# Mutations of a minibinder against the phosphatase KdsC

The binder covered an exposed β-strand edge, with its neighboring loops and helices, on 3-deoxy-D-manno-octulosonate 8-phosphate phosphatase KdsC from unclassified Elusimicrobiota. All structures were models of the complex, and all outcomes were predictions rather than measurements.

Target sequence: MKYPAGIAKKAGKIKLIAMDVDGVMTGGEIIVFDSGEELKIWNVKDRLGFHLVRLSGAPIKFAWITGRVSKQVSDRAREIGIEKLYQGCSNKREALKETMEEFGVKSEETVFIGDDLIDIPALREAGFAISPSDAPAEVRKEADYITKSIGGRGVIREVIEIVLKSQGLWAKAVSKYQ

Starting binder, 71 residues: SDDDRYRRLVLPVDVGGDVYEADLLYPRSPDDGDEEADRRAVLKALLATAERFGLPDIERAARARLAALDQ

Here is the predicted structure of the unmutated complex.
Amino acid sequence: MKYPAGIAKKAGKIKLIAMDVDGVMTGGEIIVFDSGEELKIWNVKDRLGFHLVRLSGAPIKFAWITGRVSKQVSDRAREIGIEKLYQGCSNKREALKETMEEFGVKSEETVFIGDDLIDIPALREAGFAISPSDAPAEVRKEADYITKSIGGRGVIREVIEIVLKSQGLWAKAVSKYQ
Amino acid sequence: SDDDRYRRLVLPVDVGGDVYEADLLYPRSPDDGDEEADRRAVLKALLATAERFGLPDIERAARARLAALDQ
Repeated sequence: MKYPAGIAKKAGKIKLIAMDVDGVMTGGEIIVFDSGEELKIWNVKDRLGFHLVRLSGAPIKFAWITGRVSKQVSDRAREIGIEKLYQGCSNKREALKETMEEFGVKSEETVFIGDDLIDIPALREAGFAISPSDAPAEVRKEADYITKSIGGRGVIREVIEIVLKSQGLWAKAVSKYQ
Repeated sequence: SDDDRYRRLVLPVDVGGDVYEADLLYPRSPDDGDEEADRRAVLKALLATAERFGLPDIERAARARLAALDQ
């Protein structure tokens, strides 16, 4: 699939992919049972996407930045090997700036994927702002790229494919399965 | 610690050709000898939720897991 030249150029520089959790990796549903159980529904395509970056050898780090606190999120981040996790975060722009400083990456090397109004400051901070197609119009307006996928339906996988293809690393990433 | 107060169940589910993981976090029973009862209660809650929100593939997966507990 060919991307607009401006998208391929931005994606070619990426060293950090930071993202919200709910409404990006999930459909945005918050399901809490009467007994206190919580349910999140993850898309397996996204989980494999993280692994494809590792298989590609790309020098790309991941950050998850969420306003909620959830053991499921911390456990999944650890299982996948996510380099940075912020939970209970009210200022996602500052968390993103801290992450960029920690990893020695510039704004132009940074993706942020956000789906709601609270994400707008972080979308503006990132050099490559991305929004799911089902995000509000005010959020999509701030994005350099709007995914074909809606939240929870492979948004992260779509972004990773764009980045790896734009960096010439997609064939290496998928070679294990061929 | 907070990790000791909860259990986690991850259930793979195929929904319209896409594979998902239903990731459930639930309180550990004060009596650890009731781990199966905790798992059964959470699966029943998942089943009720799947019925309410019209998620038939999750519903079927939850029913299969409940049936397996009776084996």

The binder's second strand paired with the target through backbone hydrogen bonds to Glu38, Lys40, Trp42 and Val44, while its first helix lay against target Phe33. Each candidate was built on, and compared with, the best design so far. Mutations always refer to the binder.

## 1. Val19Leu + Tyr20Gly + Thr49Ser

In this candidate, the binder's predicted hold on the target was stronger. On the second strand, Leu19 kept valine's backbone bond and packing with target Val44, while Gly20 gave up tyrosine's packing on target Ile41, Trp42, Asn43 and Arg153. The backbone of binder Val15 and Gly16 gained hydrogen bonds to that arginine. Helix position 49 shifted from target Phe33 to Val32. All three mutations were kept, although none could be credited individually.

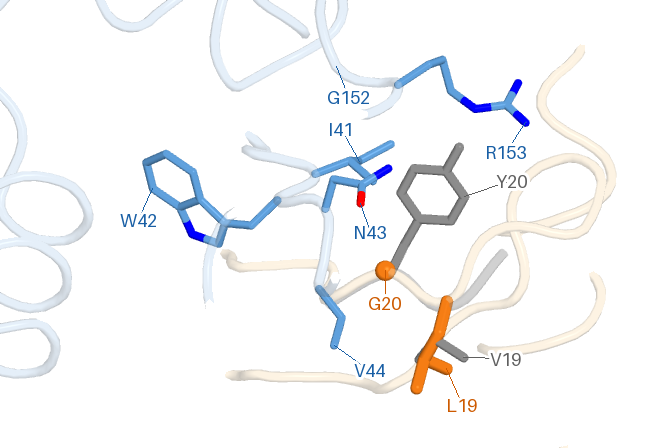
Tyr20Gly and Val19Leu near target Ile41, Asn43, Val44 and Arg153, with old side chains gray, new ones orange and target residues blue. Throughout, dashed lines are the polar contacts of just the one model drawn; the text counts only contacts that most of the models share.

## 2. Tyr6Arg + Asp38Glu + Pro56Ala

Predicted affinity improved after these mutations. Loop residue Tyr6 had made no steady contact, whereas Arg6 formed a salt bridge with target Glu38. Binder helix positions 38 and 56 stayed off the interface, and binder Phe53 gained packing on target Phe33. The set was carried forward, with the source of the gain unresolved.

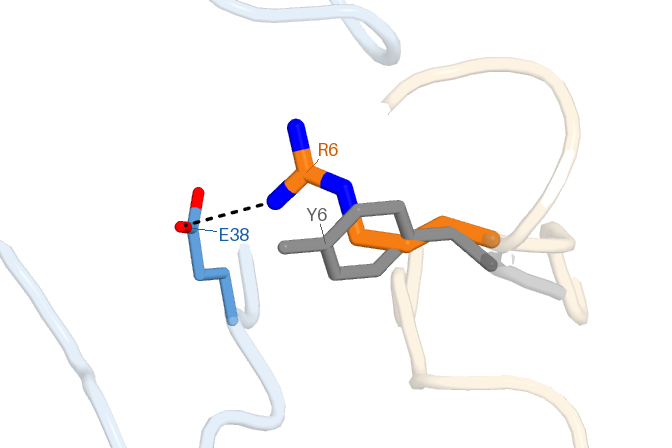
Tyr6Arg beside target Glu38.

## 3. Arg8Tyr + Glu21Met + Arg52Tyr

Modeled binding was far worse than that of the best design so far. Strand residue Arg8 had formed salt bridges with target Asp75 and Glu79, Glu21 with target Arg76, and helix residue Arg52 with target Asp34. The candidate could not be placed reliably on the target, so its contacts were unknown. Removing these charge pairs together was a plausible cause.

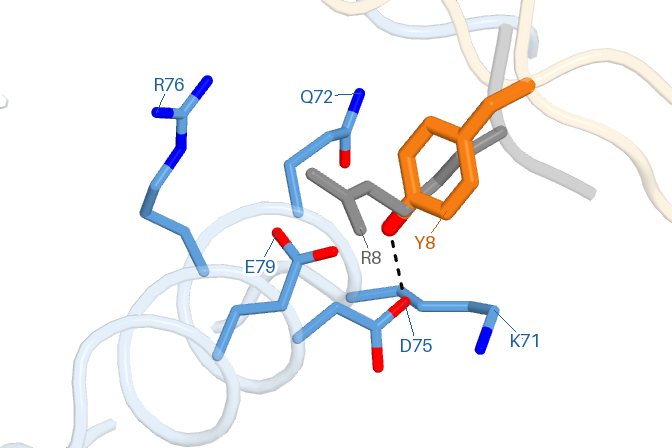
Arg8Tyr near target Asp75, Arg76 and Glu79.

## 4. Glu21Val

With Glu21Val installed, the design was predicted to be an inferior binder. Valine preserved the backbone bond to target Trp42 and packed against that residue instead of Val44, but lost the salt bridge to target Arg76. Charge pairing appeared to matter more here than valine's preference for strands, and Glu21 was retained.

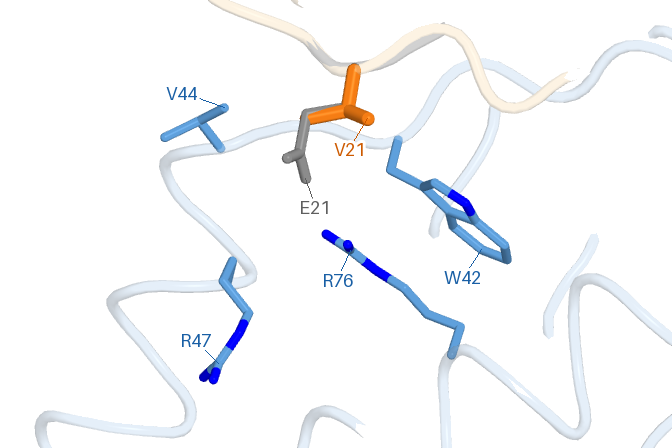
Glu21Val among target Trp42, Val44, Arg47 and Arg76.

## 5. Gly20Tyr

Gly20Tyr was classed as affinity-enhancing in the models. Glycine had only grazed the target strand. The restored tyrosine packed on target Ile41, Asn43 and Arg153 and hydrogen-bonded to the latter two, displacing some of the binder's other contacts with Arg153. Binder Glu21 also gained a salt bridge to target Arg47. A ring with a polar tip seemed to suit this partly polar surface, suggesting that candidate 1 had improved despite its glycine. Tyr20 was carried forward.

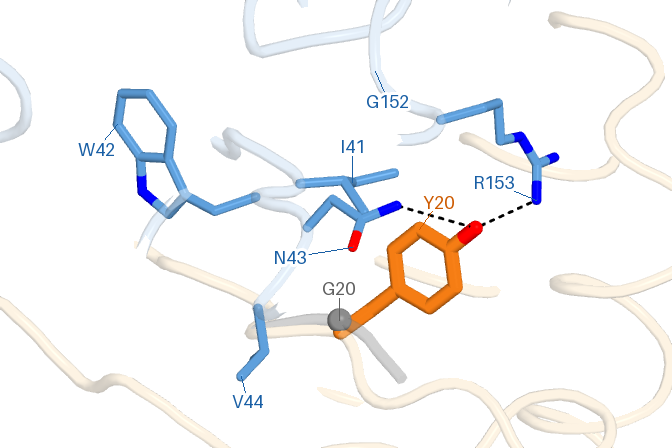
Gly20Tyr near target Ile41, Asn43 and Arg153.

## 6. Tyr26Arg

Modeling suggested that the binder gained affinity upon Tyr26Arg. Both side chains, at the end of the second strand, packed on target Glu37. A positive charge may have complemented this acidic neighbor, although no salt bridge appeared. Elsewhere, binder Asp23 gained a hydrogen bond to target Gln72, and binder Ala48 met target Phe33. Arg26 was kept.

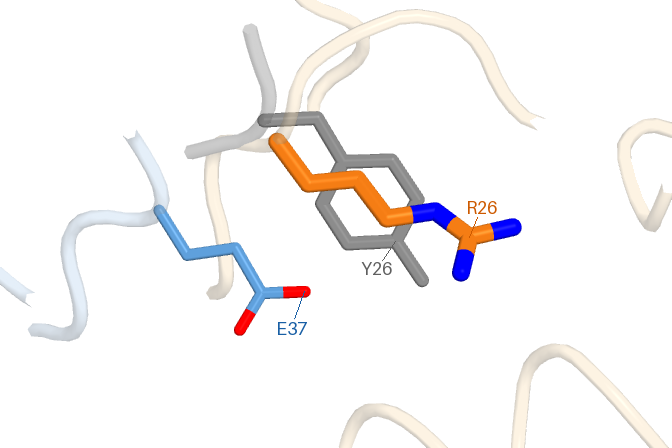
Tyr26Arg beside target Glu37.

## 7. Arg8Lys + Asp23Leu + Leu25Phe

The binder's computed hold on the target was far weaker in this candidate. Lys8 paired with target Asp75 instead of Glu79. In the middle of the second strand, Leu23 kept the backbone bonds but lost aspartate's side-chain hydrogen bonds to target Trp42 and Gln72 and its packing on Lys40. Phe25 extended leucine's contacts with target Lys71 and Gln72 to Asp75. The lost polar contacts may have been costly, but no mutation was isolated.

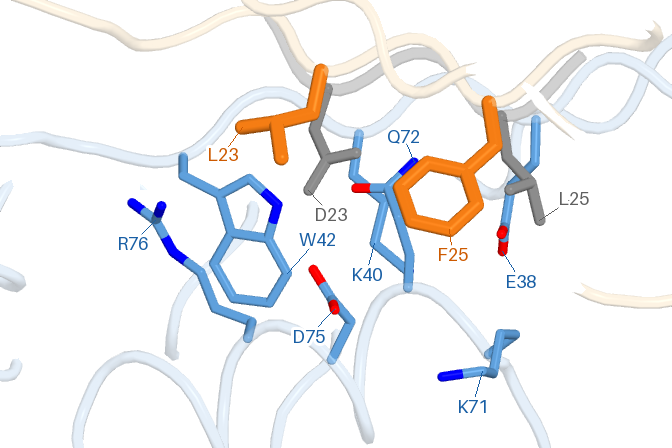
Asp23Leu and Leu25Phe near target Lys40, Trp42, Lys71, Gln72 and Asp75.

## 8. Asp23Met

Predicted affinity was reduced after Asp23Met. Like leucine, methionine preserved the backbone bonds but lost the side-chain bonds to target Trp42 and Gln72 and the packing on Lys40. The salt bridge from binder Arg6 also disappeared. Both replacements suggested that this site favored a small hydrogen-bond acceptor over hydrophobic bulk, and Asp23 stayed.

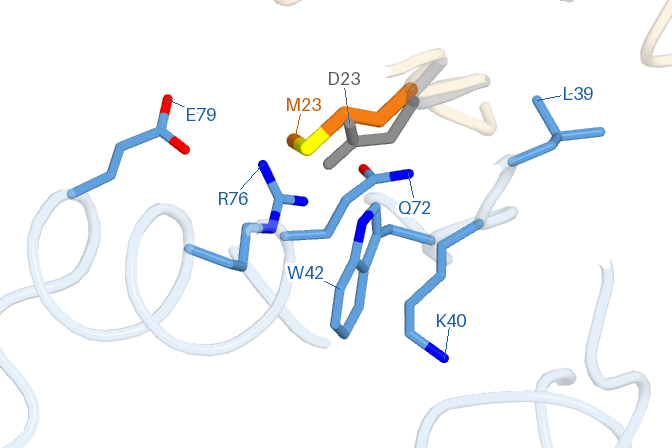
Asp23Met among target Lys40, Trp42 and Gln72.

## 9. Arg6Tyr + Leu25Ile + Arg60Lys

Modeled binding was on par with that of the best design so far. Tyr6 lost arginine's salt bridge to target Glu38 and its hydrogen bond to the backbone of target Gly36. Ile25 reproduced leucine's contacts, and position 60, in the second helix, remained off the interface. The set was not adopted.

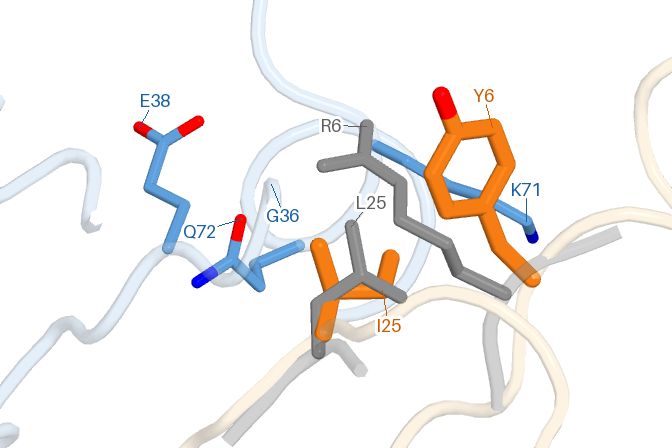
Leu25Ile and Arg6Tyr near target Gly36, Glu38, Lys71 and Gln72.

## 10. Arg6Asn

With Arg6Asn installed, the design was expected to be an equivalent binder. Asparagine made no steady contact, so arginine's bonds to target Gly36 and Glu38 appeared dispensable, perhaps because they were exposed to water. This cast doubt on the salt bridge as the explanation for candidate 2. Arg6 remained.

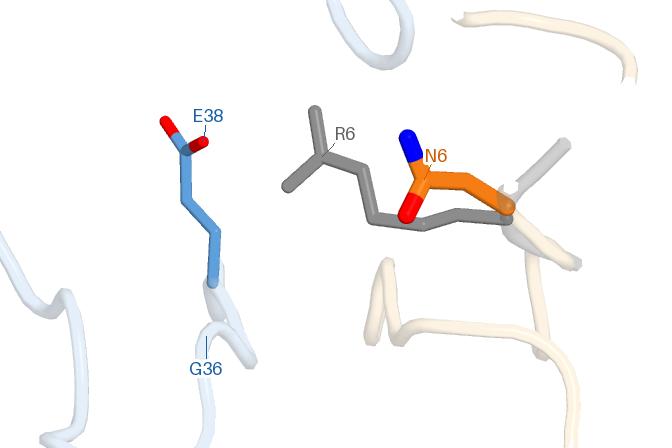
Arg6Asn near target Gly36 and Glu38.

## 11. Ala45Met

Ala45Met was predicted to be affinity-preserving. From the first helix, methionine kept alanine's contact with target Phe33 and also reached Glu37, while binder Ala48 lost contact with Phe33. These changes may have offset each other, and the mutation was not kept.

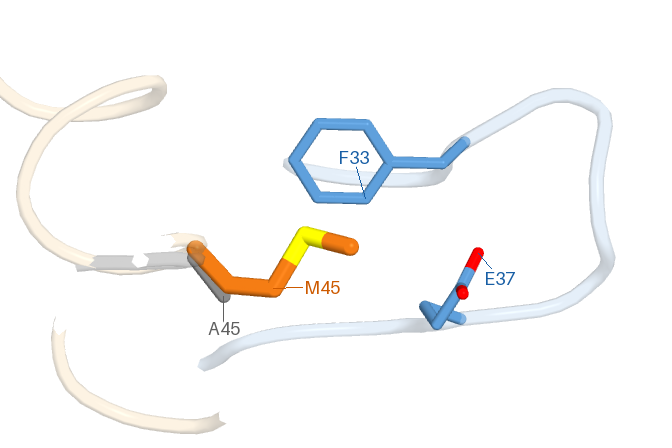
Ala45Met near target Phe33 and Glu37.

## 12. Ala48Phe

Modeling suggested that the binder retained its affinity upon Ala48Phe. One helical turn further along, phenylalanine packed on target Phe33 as alanine had. The ring found no new partner, which could explain why its bulk added nothing. Ala48 stayed.

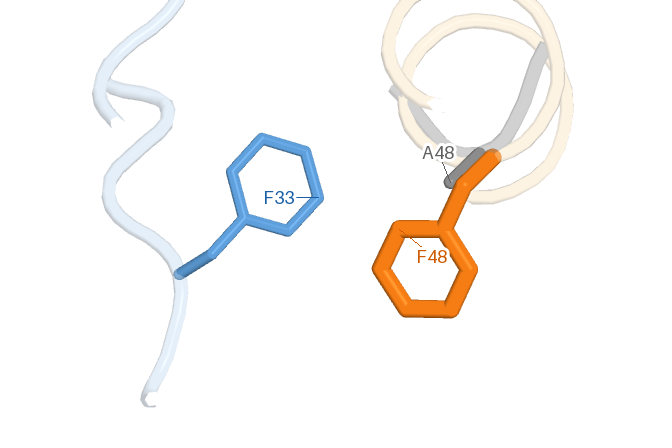
Ala48Phe beside target Phe33.

## 13. Ser49Gln

In the Ser49Gln candidate, the predicted hold on the target was essentially unchanged. Serine had packed on target Ile31, whereas glutamine reached target Glu29 and Leu39 and hydrogen-bonded to the Leu39 backbone. Binder Asp23 lost a bond to target Gln72, and binder Ala45 left target Phe33. Contacts seemed to have been traded without net benefit, and Ser49 remained.

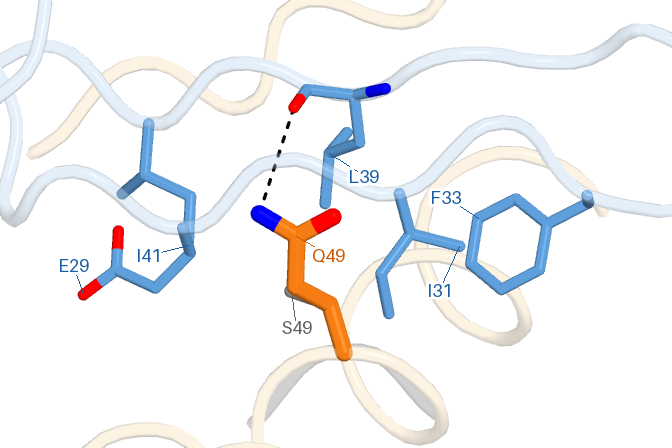
Ser49Gln among target Glu29, Ile31 and Leu39.

## 14. Leu19Val + Tyr20Trp + Glu21Val

Computed affinity was reduced after these mutations. Val19 matched leucine's contacts. Trp20 kept tyrosine's packing and reached target Gly152, but lost the hydrogen bonds to target Asn43 and Arg153. Val21 again lacked the salt bridge to target Arg76. Because Glu21Val alone had been unfavorable, the decline could not be assigned to tryptophan. The set was dropped.

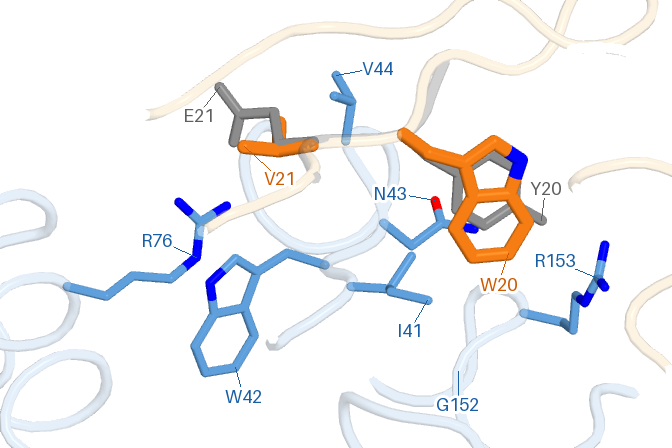
Tyr20Trp and Glu21Val near target Ile41, Trp42, Asn43, Arg76 and Arg153.

## 15. Asp4Ala + Leu24Val + Ser49Asp

Predicted binding was worse than that of the best design so far. Loop residue Ala4 lost aspartate's contact with target Lys71, and the shorter strand residue Val24 no longer reached target Leu39. Asp49 packed on target Ile31 and Leu39 but placed a negative charge near target Glu29. Lost packing and repulsion could both have contributed, and none of the mutations was kept.

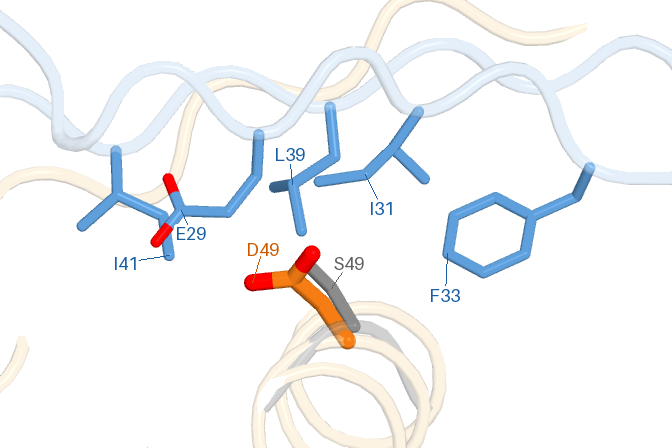
Ser49Asp near target Glu29, Ile31 and Leu39.

## Final design and target preferences

Candidate 6 was the best overall and was predicted to bind far better than the start, with a confidently modeled interface. It carried Tyr6Arg + Val19Leu + Tyr26Arg + Asp38Glu + Thr49Ser + Pro56Ala.

Final sequence: SDDDRRRRLVLPVDVGGDLYEADLLRPRSPDDGDEEAERRAVLKALLASAERFGLADIERAARARLAALDQ

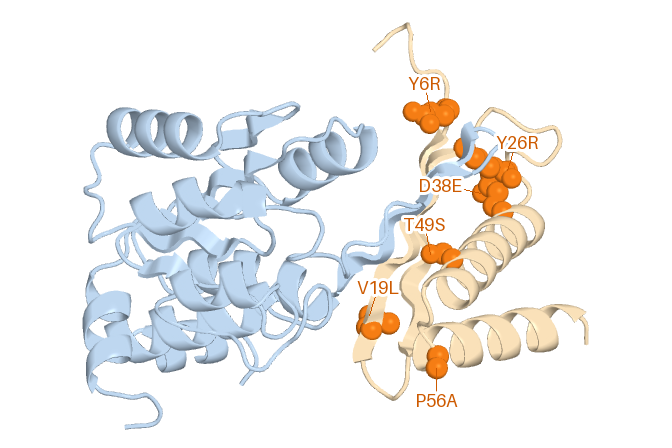
The final complex, with the target pale blue, the binder pale orange and side chains that differ from the start as orange spheres.

The predictions favored a strand paired with the target edge through binder positions 19, 21, 23 and 25, with side chains matched to the polar surroundings. Single mutations supported tyrosine at 20 against target Ile41, Asn43 and Arg153, glutamate at 21 facing target Arg76, aspartate at 23 bonding to target Trp42 and Gln72, and arginine at 26 beside target Glu37. Combined mutations gave weaker support for Arg8 near target Glu79 and Leu24 against target Leu39.

Binder position 6 was tolerant, and larger side chains at 45, 48 and 49 brought no predicted gain. The models argued against glycine at 20, hydrophobic replacements at 21 or 23, removal of several salt bridges together and, less certainly, a negative charge at 49 near target Glu29.